Side-chain changes in a minibinder designed against an archaeal epoxyqueuosine reductase

The target was epoxyqueuosine reductase from Archaea.

Target sequence: MTDFAKETALEAGAELVGFTSHGDEQVVVLGYPGNGCIDLADLDKKAGMVARRFEELGFESRVISSHNGGGASLRMLAEDAGLGFVGRSGLLITSEYGPRVRLSAVATSAPLATDKNHSVADGCRGCGICEDACPSRAITHRSVEMCRAHVDSQADRRCTICVDVCPYPR

Starting binder sequence: QLYDEDAVRAALRARGFSEEEIEEAVEEALEEIYEDYYMDRLQLLEPVDDAEAAQRYMIDAMVDYIRRRRQ

Structure prediction before any mutation:
């Protein structure tokens, strides 16, 4: 099942694929390199393709997204699946793309081998560049509301500074 | 914050959770779950301004949290 799951995810366009568990469910974590705007409907559609392949084999499956909840953080699932580590910025930092990734996941009853011992390097080196660059000081104060207030003040309602300045994957 | 805590509590009551379970879960997990929601959306570089999505996420995540504690 695990090889089938990986092939299916790669066919859907994922470039990072990891496996973990959440409660009684097995989870396929999907990563896509990216910097800038993304079409979330396309991201959910790709995860839906993977979920449907499991359902065709008789397994229960569902897409995990920020809209579908399911009680699981995509960043935490990705870290548990061995795709990276959560950095000082609060972002998932992957070995191949640093923080410049998009995540989705599929929960399934299909039996999968999980990557519980895999980790990316020694975690965040703590360089502090993201803290220093953050215009709202949200990273220093660990306050998502300070970040949100800054984002809301921007003309395009976006801020990518902590992503842009992170030296990873190097 | 993009969610209404009173509405989250009401949704949990509608699911049959006790007031004690709800209060304990809110005290232990509500803020952290919201921070996870926000950071997951930030990772996608998506504007975090959809209150309906946030509300739905908070309810689902709180339900999951309480159920996992029971197990």
């Amino acid at each position: 099942m695990t090889d089938f799951a990986k092939e299916t995810a790669l066919e859907a366009g994922a470039e990072l694929v990891g496996f973990t568990s959440h409660g009684d469910e097995q989870v396929v974590v999907l990563g896509y390199p990216g910097n800038g705007c993304i079409d979330l409907a396309d991201l959910d559609k790709k995860a839906g393709m993977v979920a449907r392949r499991f359902e065709e084999l008789g397994f229960e499956s569902r897409v995990i997204s920020s809209h579908n909840g399911g009680g699981a953080s995509l960043r935490m699932l990705a870290e548990d699946a061995g795709l990276g580590f959560v950095g000082r910025s609060g972002l998932l930092i992957t070995s191949e793309y640093g923080p410049r990734v998009r995540l989705s996941a599929v929960a399934t009853s299909a039996p999968l081998a999980t990557d519980k011992n895999h980790s990316v390097a020694d975690g965040c080196r703590g360089c502090g560049i993201c803290e220093d660059a953050c215009p709202s000081r949200a990273i220093t104060h660990r306050s998502v509301e300070m970040c949100r207030a800054h984002v809301d003040s921007q003309a395009d309602r976006r801020c990518t500074i902590c992503v842009d300045v992170c030296p990873y994957p190097r | 914050q993009l969610y209404d805590e009173d509405a989250v509590r009401a949704a949990l009551r509608a699911r049959g959770f006790s007031e004690e379970e709800i209060e304990e879960a809110v005290e232990e997990a509500l803020e952290e779950i919201y921070e996870d929601y926000y950071m997951d959306r930030l990772q996608l570089l998506e504007p975090v301004d959809d209150a309906e999505a946030a509300q739905r996420y908070m309810i689902d995540a709180m339900v999951d949290y309480i159920r996992r504690r029971r197990q």

All structures and effects on binding described here came from computation rather than experiment.

The first candidate changed Arg56 to Leu in helix 3 of the binder, where the arginine only grazed the target's His67. It scored level with the starting design, which remained the template, the best design so far. The leucine made no lasting contact, suggesting that this charge contributed little.

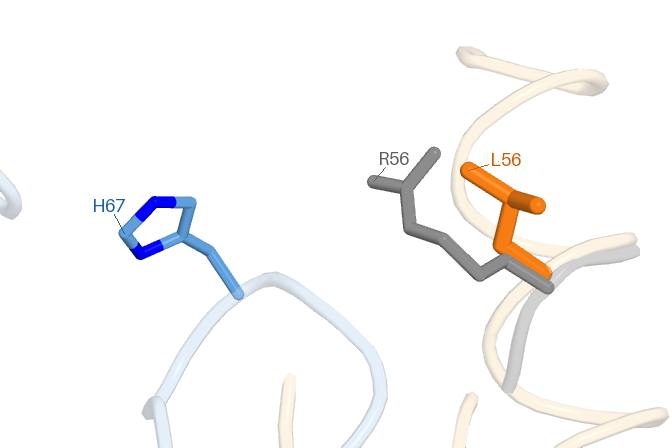
Arg56 to Leu near the target's His67, with the old side chain in gray, the new one in orange and target residues in blue. In every panel, a dashed line is a polar contact in that particular model; the text follows the consensus of the predictions, so the two can differ.

The second candidate combined Asp60 to Asn with Ala61 to Gln. Both helix 3 residues had lain at the fringe of the target's Asn68–Gly71 loop, the alanine brushing only Gly71. The pair scored about the same as the template. Asn60 hydrogen-bonded to the target backbone at Asn68, and Gln61 did so at Gly70 and Gly71. Such bonds to a glycine-rich loop may merely replace bonds to water.

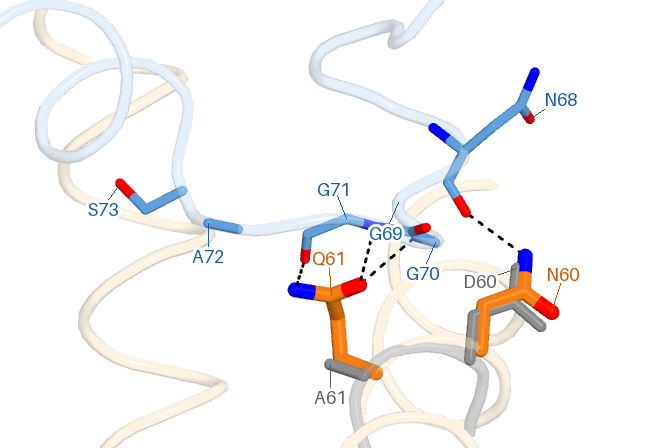
Asp60 to Asn and Ala61 to Gln beside target residues Asn68 to Ser73.

Next came Leu42 to Ile in helix 2, together with Asp64 to Asn in helix 3. The leucine had lightly touched the target's Leu91, Cys147 and Cys159, while the aspartate hydrogen-bonded to His22 and rested against Gly71. This candidate also matched the template. Ile42 stayed marginal and Asn64 bonded to the target's Gly71 backbone instead, so one polar contact apparently stood in for another.

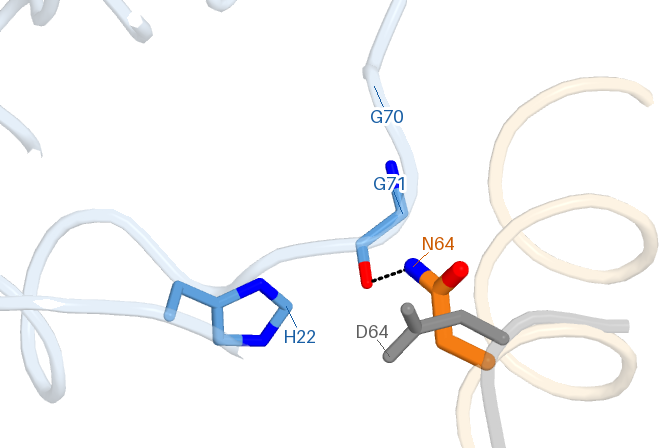
Asp64 to Asn with the target's His22, Gly70 and Gly71.

The fourth candidate changed Tyr37 to His, replacing a helix 2 ring that leaned on the target's Ser66. It scored neither above nor below the template. The smaller histidine had no steady partner, which implied that the tyrosine's contact was dispensable.

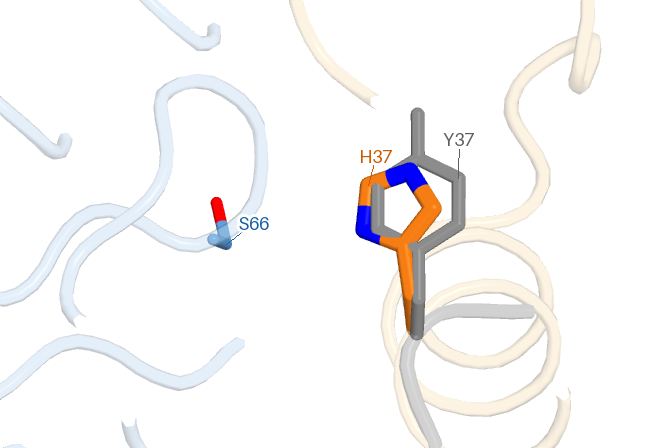
Tyr37 to His beside the target's Ser66.

Tyr38 to Arg was then paired with Asp60 to Asn. From helix 2, the tyrosine had lain against the target's Val144, Cys147 and Arg148 and hydrogen-bonded to the Arg148 backbone; Asp60 had only skimmed the glycine-rich loop. The candidate scored below the template. Arg38 kept Val144 and formed a salt bridge with the target's Glu145 but gave up the other contacts, and the binder's Leu2, Tyr34 and Glu35 also left that helix. Asn60 bonded to the target's Gly69 backbone. Since Asn60 had been tolerated in the second candidate, loss of the aromatic ring was the likelier cause, although it was not tested alone.

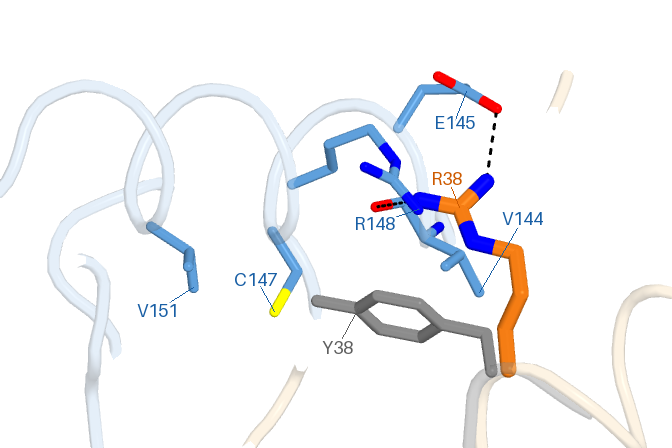
Tyr38 to Arg among the target's Val144, Glu145, Cys147, Arg148 and Val151.

The sixth candidate made Asp64 to Asn by itself, at the residue touching the target's His22 and Gly71. It scored on a par with the template. The amide bonded to the target's Gly70 backbone, indicating that neither the negative charge nor the His22 bond was needed.

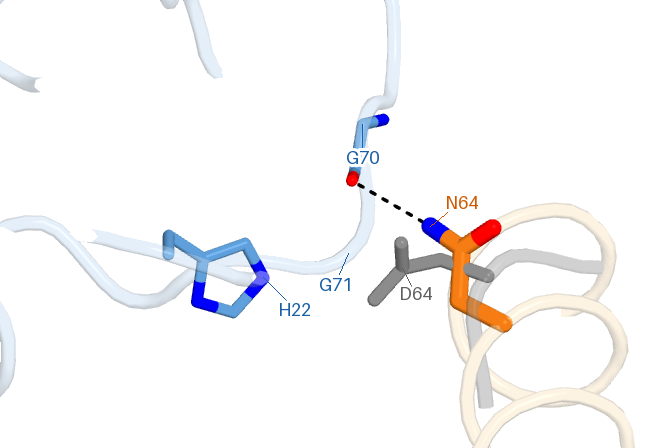
Asp64 to Asn near the target's His22, Gly70 and Gly71.

The seventh changed Gln43 to Met in helix 2. The glutamine had nestled against the target's Leu91 and Leu92 and hydrogen-bonded to the backbone of Leu92 and Pro99. This change scored below the template. Methionine retained both leucine contacts and reached the target's Arg75, but the backbone bonds disappeared, as did the bond from the binder's Asp40 to the target's Ser73. Despite its hydrophobic lining, the site appeared to need an amide to satisfy its backbone groups.

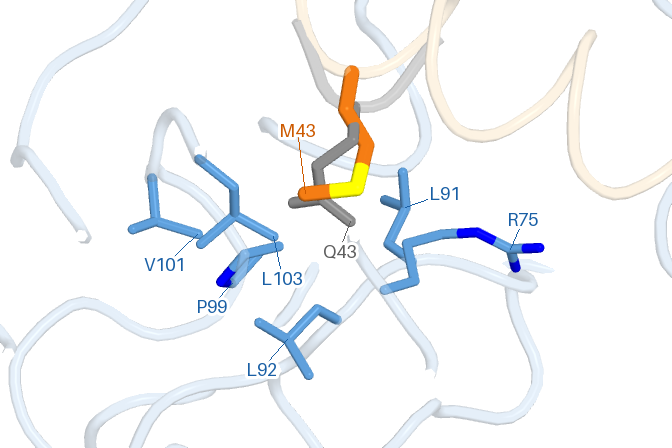
Gln43 to Met among the target's Arg75, Leu91, Leu92, Pro99, Val101 and Leu103.

Asp50 to Asn altered a binder loop residue that had no regular contact with the target. The result was even with the template. The asparagine likewise stayed clear, as expected for a position outside the interface.

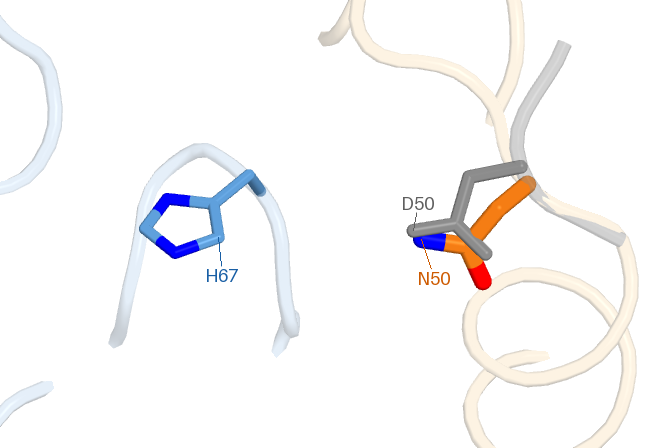
Asp50 to Asn, shown with the target's His67.

The ninth candidate changed Gln1 to Lys at the binder's N-terminus, which just reached the target's Glu145 and Arg148. It tied with the template. The lysine was equally peripheral and formed no salt bridge with the glutamate, perhaps because the chain end was mobile.

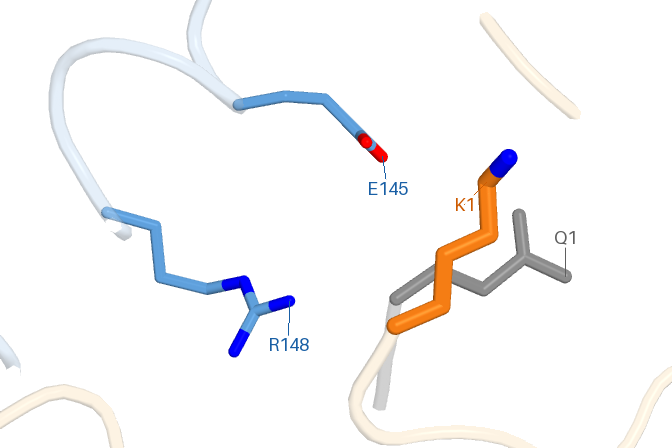
Gln1 to Lys near the target's Glu145 and Arg148.

The tenth combined Gln1 to Asn, at that same loosely held end, with Asp40 to Asn in helix 2. The aspartate had hydrogen-bonded to the target's Ser73 and the backbone of Leu74 and Arg75, and formed a salt bridge with Arg75. The candidate scored about level with the template. Asn1 remained peripheral and Asn40 kept only a hydrogen bond to Arg75. The binder's Asp36 picked up a bond to Ser73, which may have compensated, but the contacts did not fully explain this tolerance.

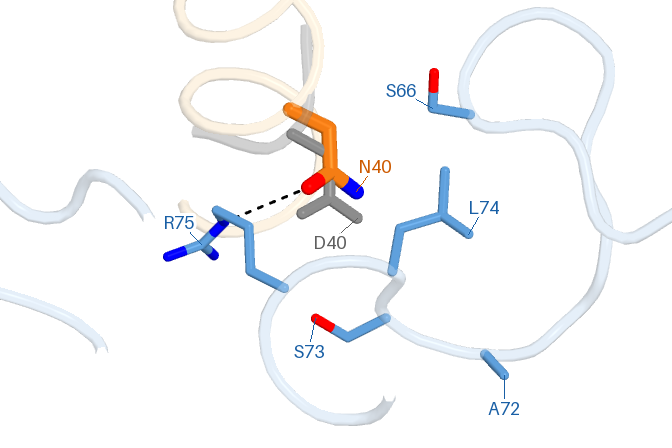
Asp40 to Asn with the target's Ser66 and Ala72 to Arg75.

The eleventh candidate changed Leu44 to Gln at the end of helix 2. The leucine had sat against the target's Leu40 and Arg102, with its backbone hydrogen-bonded to Arg102. This design scored far above the template and replaced it. Gln44 still touched the target's Leu40, extended to Ser66 and Leu103, and hydrogen-bonded to Ser66 and the Leu103 backbone. The binder's Gln43 also gained contact with Leu103, and its Glu46 formed a salt bridge with Arg102. The large rise in predicted binding probably arose because glutamine could both fill the space and pair with the backbone of a target strand, which a leucine side chain cannot do.

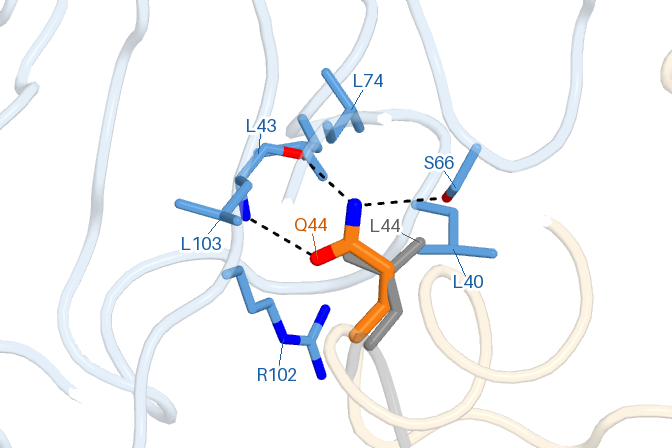
Leu44 to Gln among the target's Leu40, Leu43, Ser66, Leu74, Arg102 and Leu103.

On the Gln44 template, Asp36 to Asn was combined with Tyr57 to Met. Asp36, in helix 2, had touched the target's Ser73 and formed a salt bridge with Arg75, whereas Tyr57, in helix 3, only brushed Ser66, Ala72 and Ser73. The pair scored far below the template. No reliable bound arrangement was predicted, leaving no new contacts to read. Loss of the salt bridge or of the ring's support for the binder's fold could have been responsible, and the two changes were not separated.

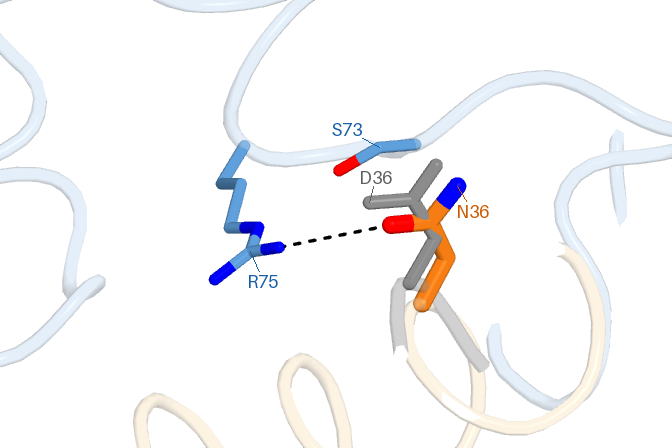
Asp36 to Asn beside the target's Ser73 and Arg75.

The thirteenth candidate carried Leu45 to Gly and Val48 to Pro, both in the loop after helix 2. Leu45 had contacted the target's Val163 and bonded through its own backbone to Arg158, while Val48 grazed Arg157. It scored above the template and took its place, with Gln44 retained. Gly45 preserved the Arg158 bond and Pro48 had no stable contact. The binder's Gln1, Leu2 and Tyr34 engaged the target's Glu145, Arg148 and Val144, respectively, while the links from Gln44 to Ser66 and from Glu46 to Arg102 were lost. Glycine's freedom to turn and proline's rigidity may have seated the loop better, though neither change could be credited alone.

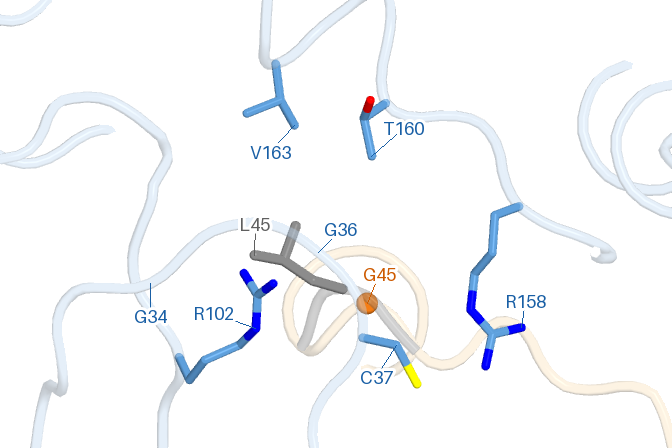
Leu45 to Gly near the target's Gly36, Cys37, Arg102, Arg158, Thr160 and Val163.

Asp64 to Asn was then made on this template, in which the aspartate rested against the target's Gly70. The candidate scored much the same as the template. Asn64 only skirted Gly70 and Gly71, and the binder's Arg68 lost a salt bridge with the target's Glu25, suggesting that this edge of the interface mattered little.

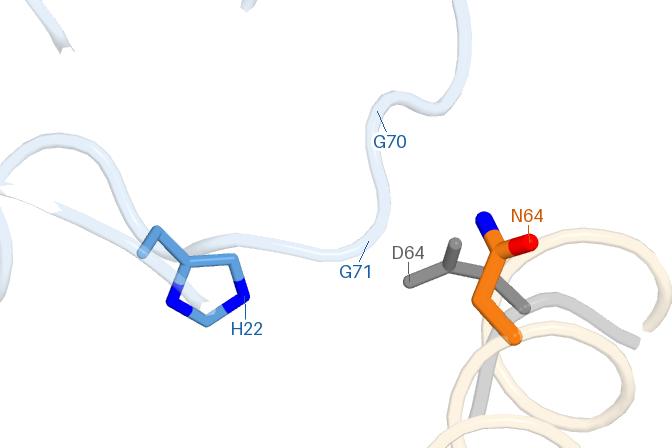
Asp64 to Asn beside the target's His22, Gly70 and Gly71.

The fifteenth candidate joined Arg41 to Met with Asp64 to Asn. The helix 2 arginine had lain along the target's Leu40 and Ser66, and the aspartate against Gly70. Together they scored level with the template. Met41 kept both contacts and added His67, while Asn64 bonded to the target's Gly69 backbone. Position 41 seemed to rely on side-chain length more than charge.

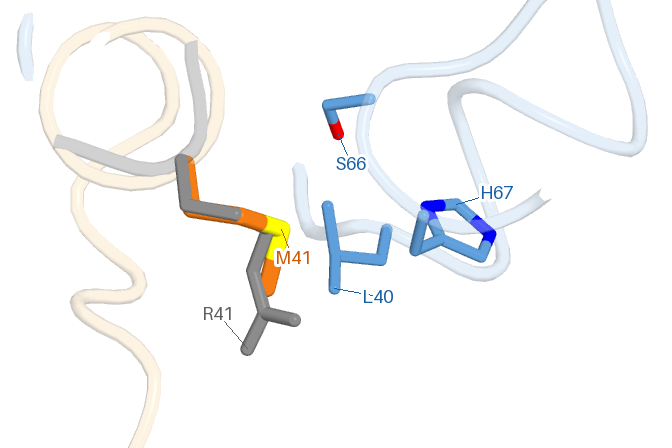
Arg41 to Met with the target's Leu40, Ser66 and His67.

The sixteenth changed Gln43 to Leu. In this template the glutamine was enclosed by the target's Arg75, Leu91, Leu92 and Leu103, and hydrogen-bonded to the backbone of Leu92, Pro99 and Val101. The change scored far below the template. The complex could not be modelled with confidence. Like methionine, leucine could not supply the amide's hydrogen bonds, and its branched shape may have fitted the site even less well.

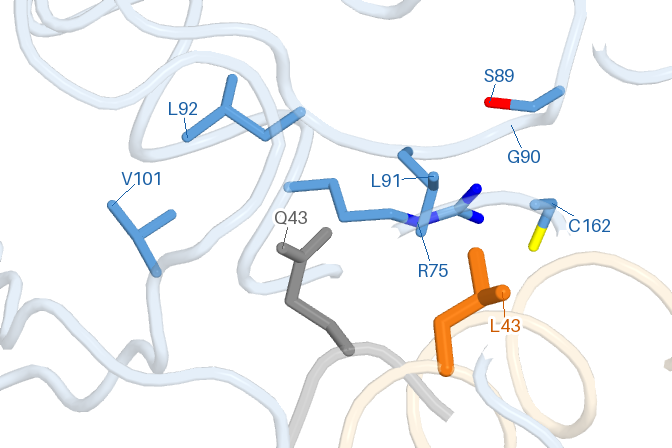
Gln43 to Leu among the target's Arg75, Ser89 to Leu92, Val101 and Cys162.

The best design overall was the thirteenth candidate, which carried Leu44 to Gln, Leu45 to Gly and Val48 to Pro. It scored far above the starting design, and its interface was predicted with confidence.

Final binder sequence: QLYDEDAVRAALRARGFSEEEIEEAVEEALEEIYEDYYMDRLQQGEPPDDAEAAQRYMIDAMVDYIRRRRQ

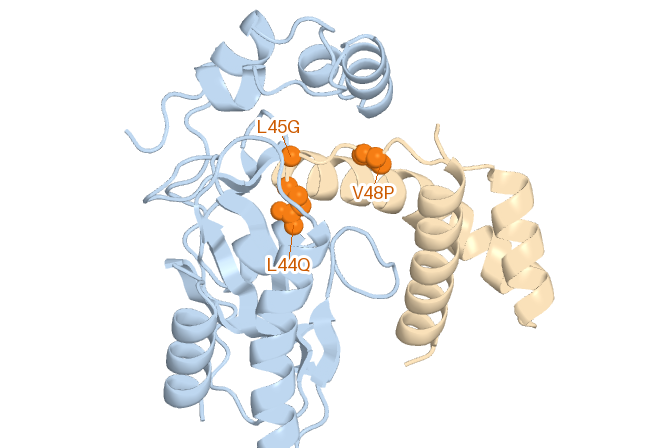
The final complex, with the target in pale blue, the binder in pale orange and the side chains that differ from the start as orange spheres.

The predictions favored a binder anchored through helix 2, with glutamines at positions 43 and 44 bonding to the target backbone at Leu92, Pro99, Val101 and Leu103. Hydrophobic residues at either position were best avoided, despite the surrounding leucines. Position 38 appeared to prefer tyrosine over arginine against the target's Val144, Cys147 and Arg148, and the loop after helix 2 did better with Gly45 and Pro48 together. The binder's Met39 and Asp36 stayed beside the target's Arg75; Met39 was untested, and Asp36 and Tyr57 were safest kept, since replacing both was strongly disfavored. Binder positions 1, 37, 40, 41, 42, 50, 56, 60, 61 and 64 tolerated the changes tried, and extra hydrogen bonds to the target's glycine-rich loop brought no predicted gain in binding.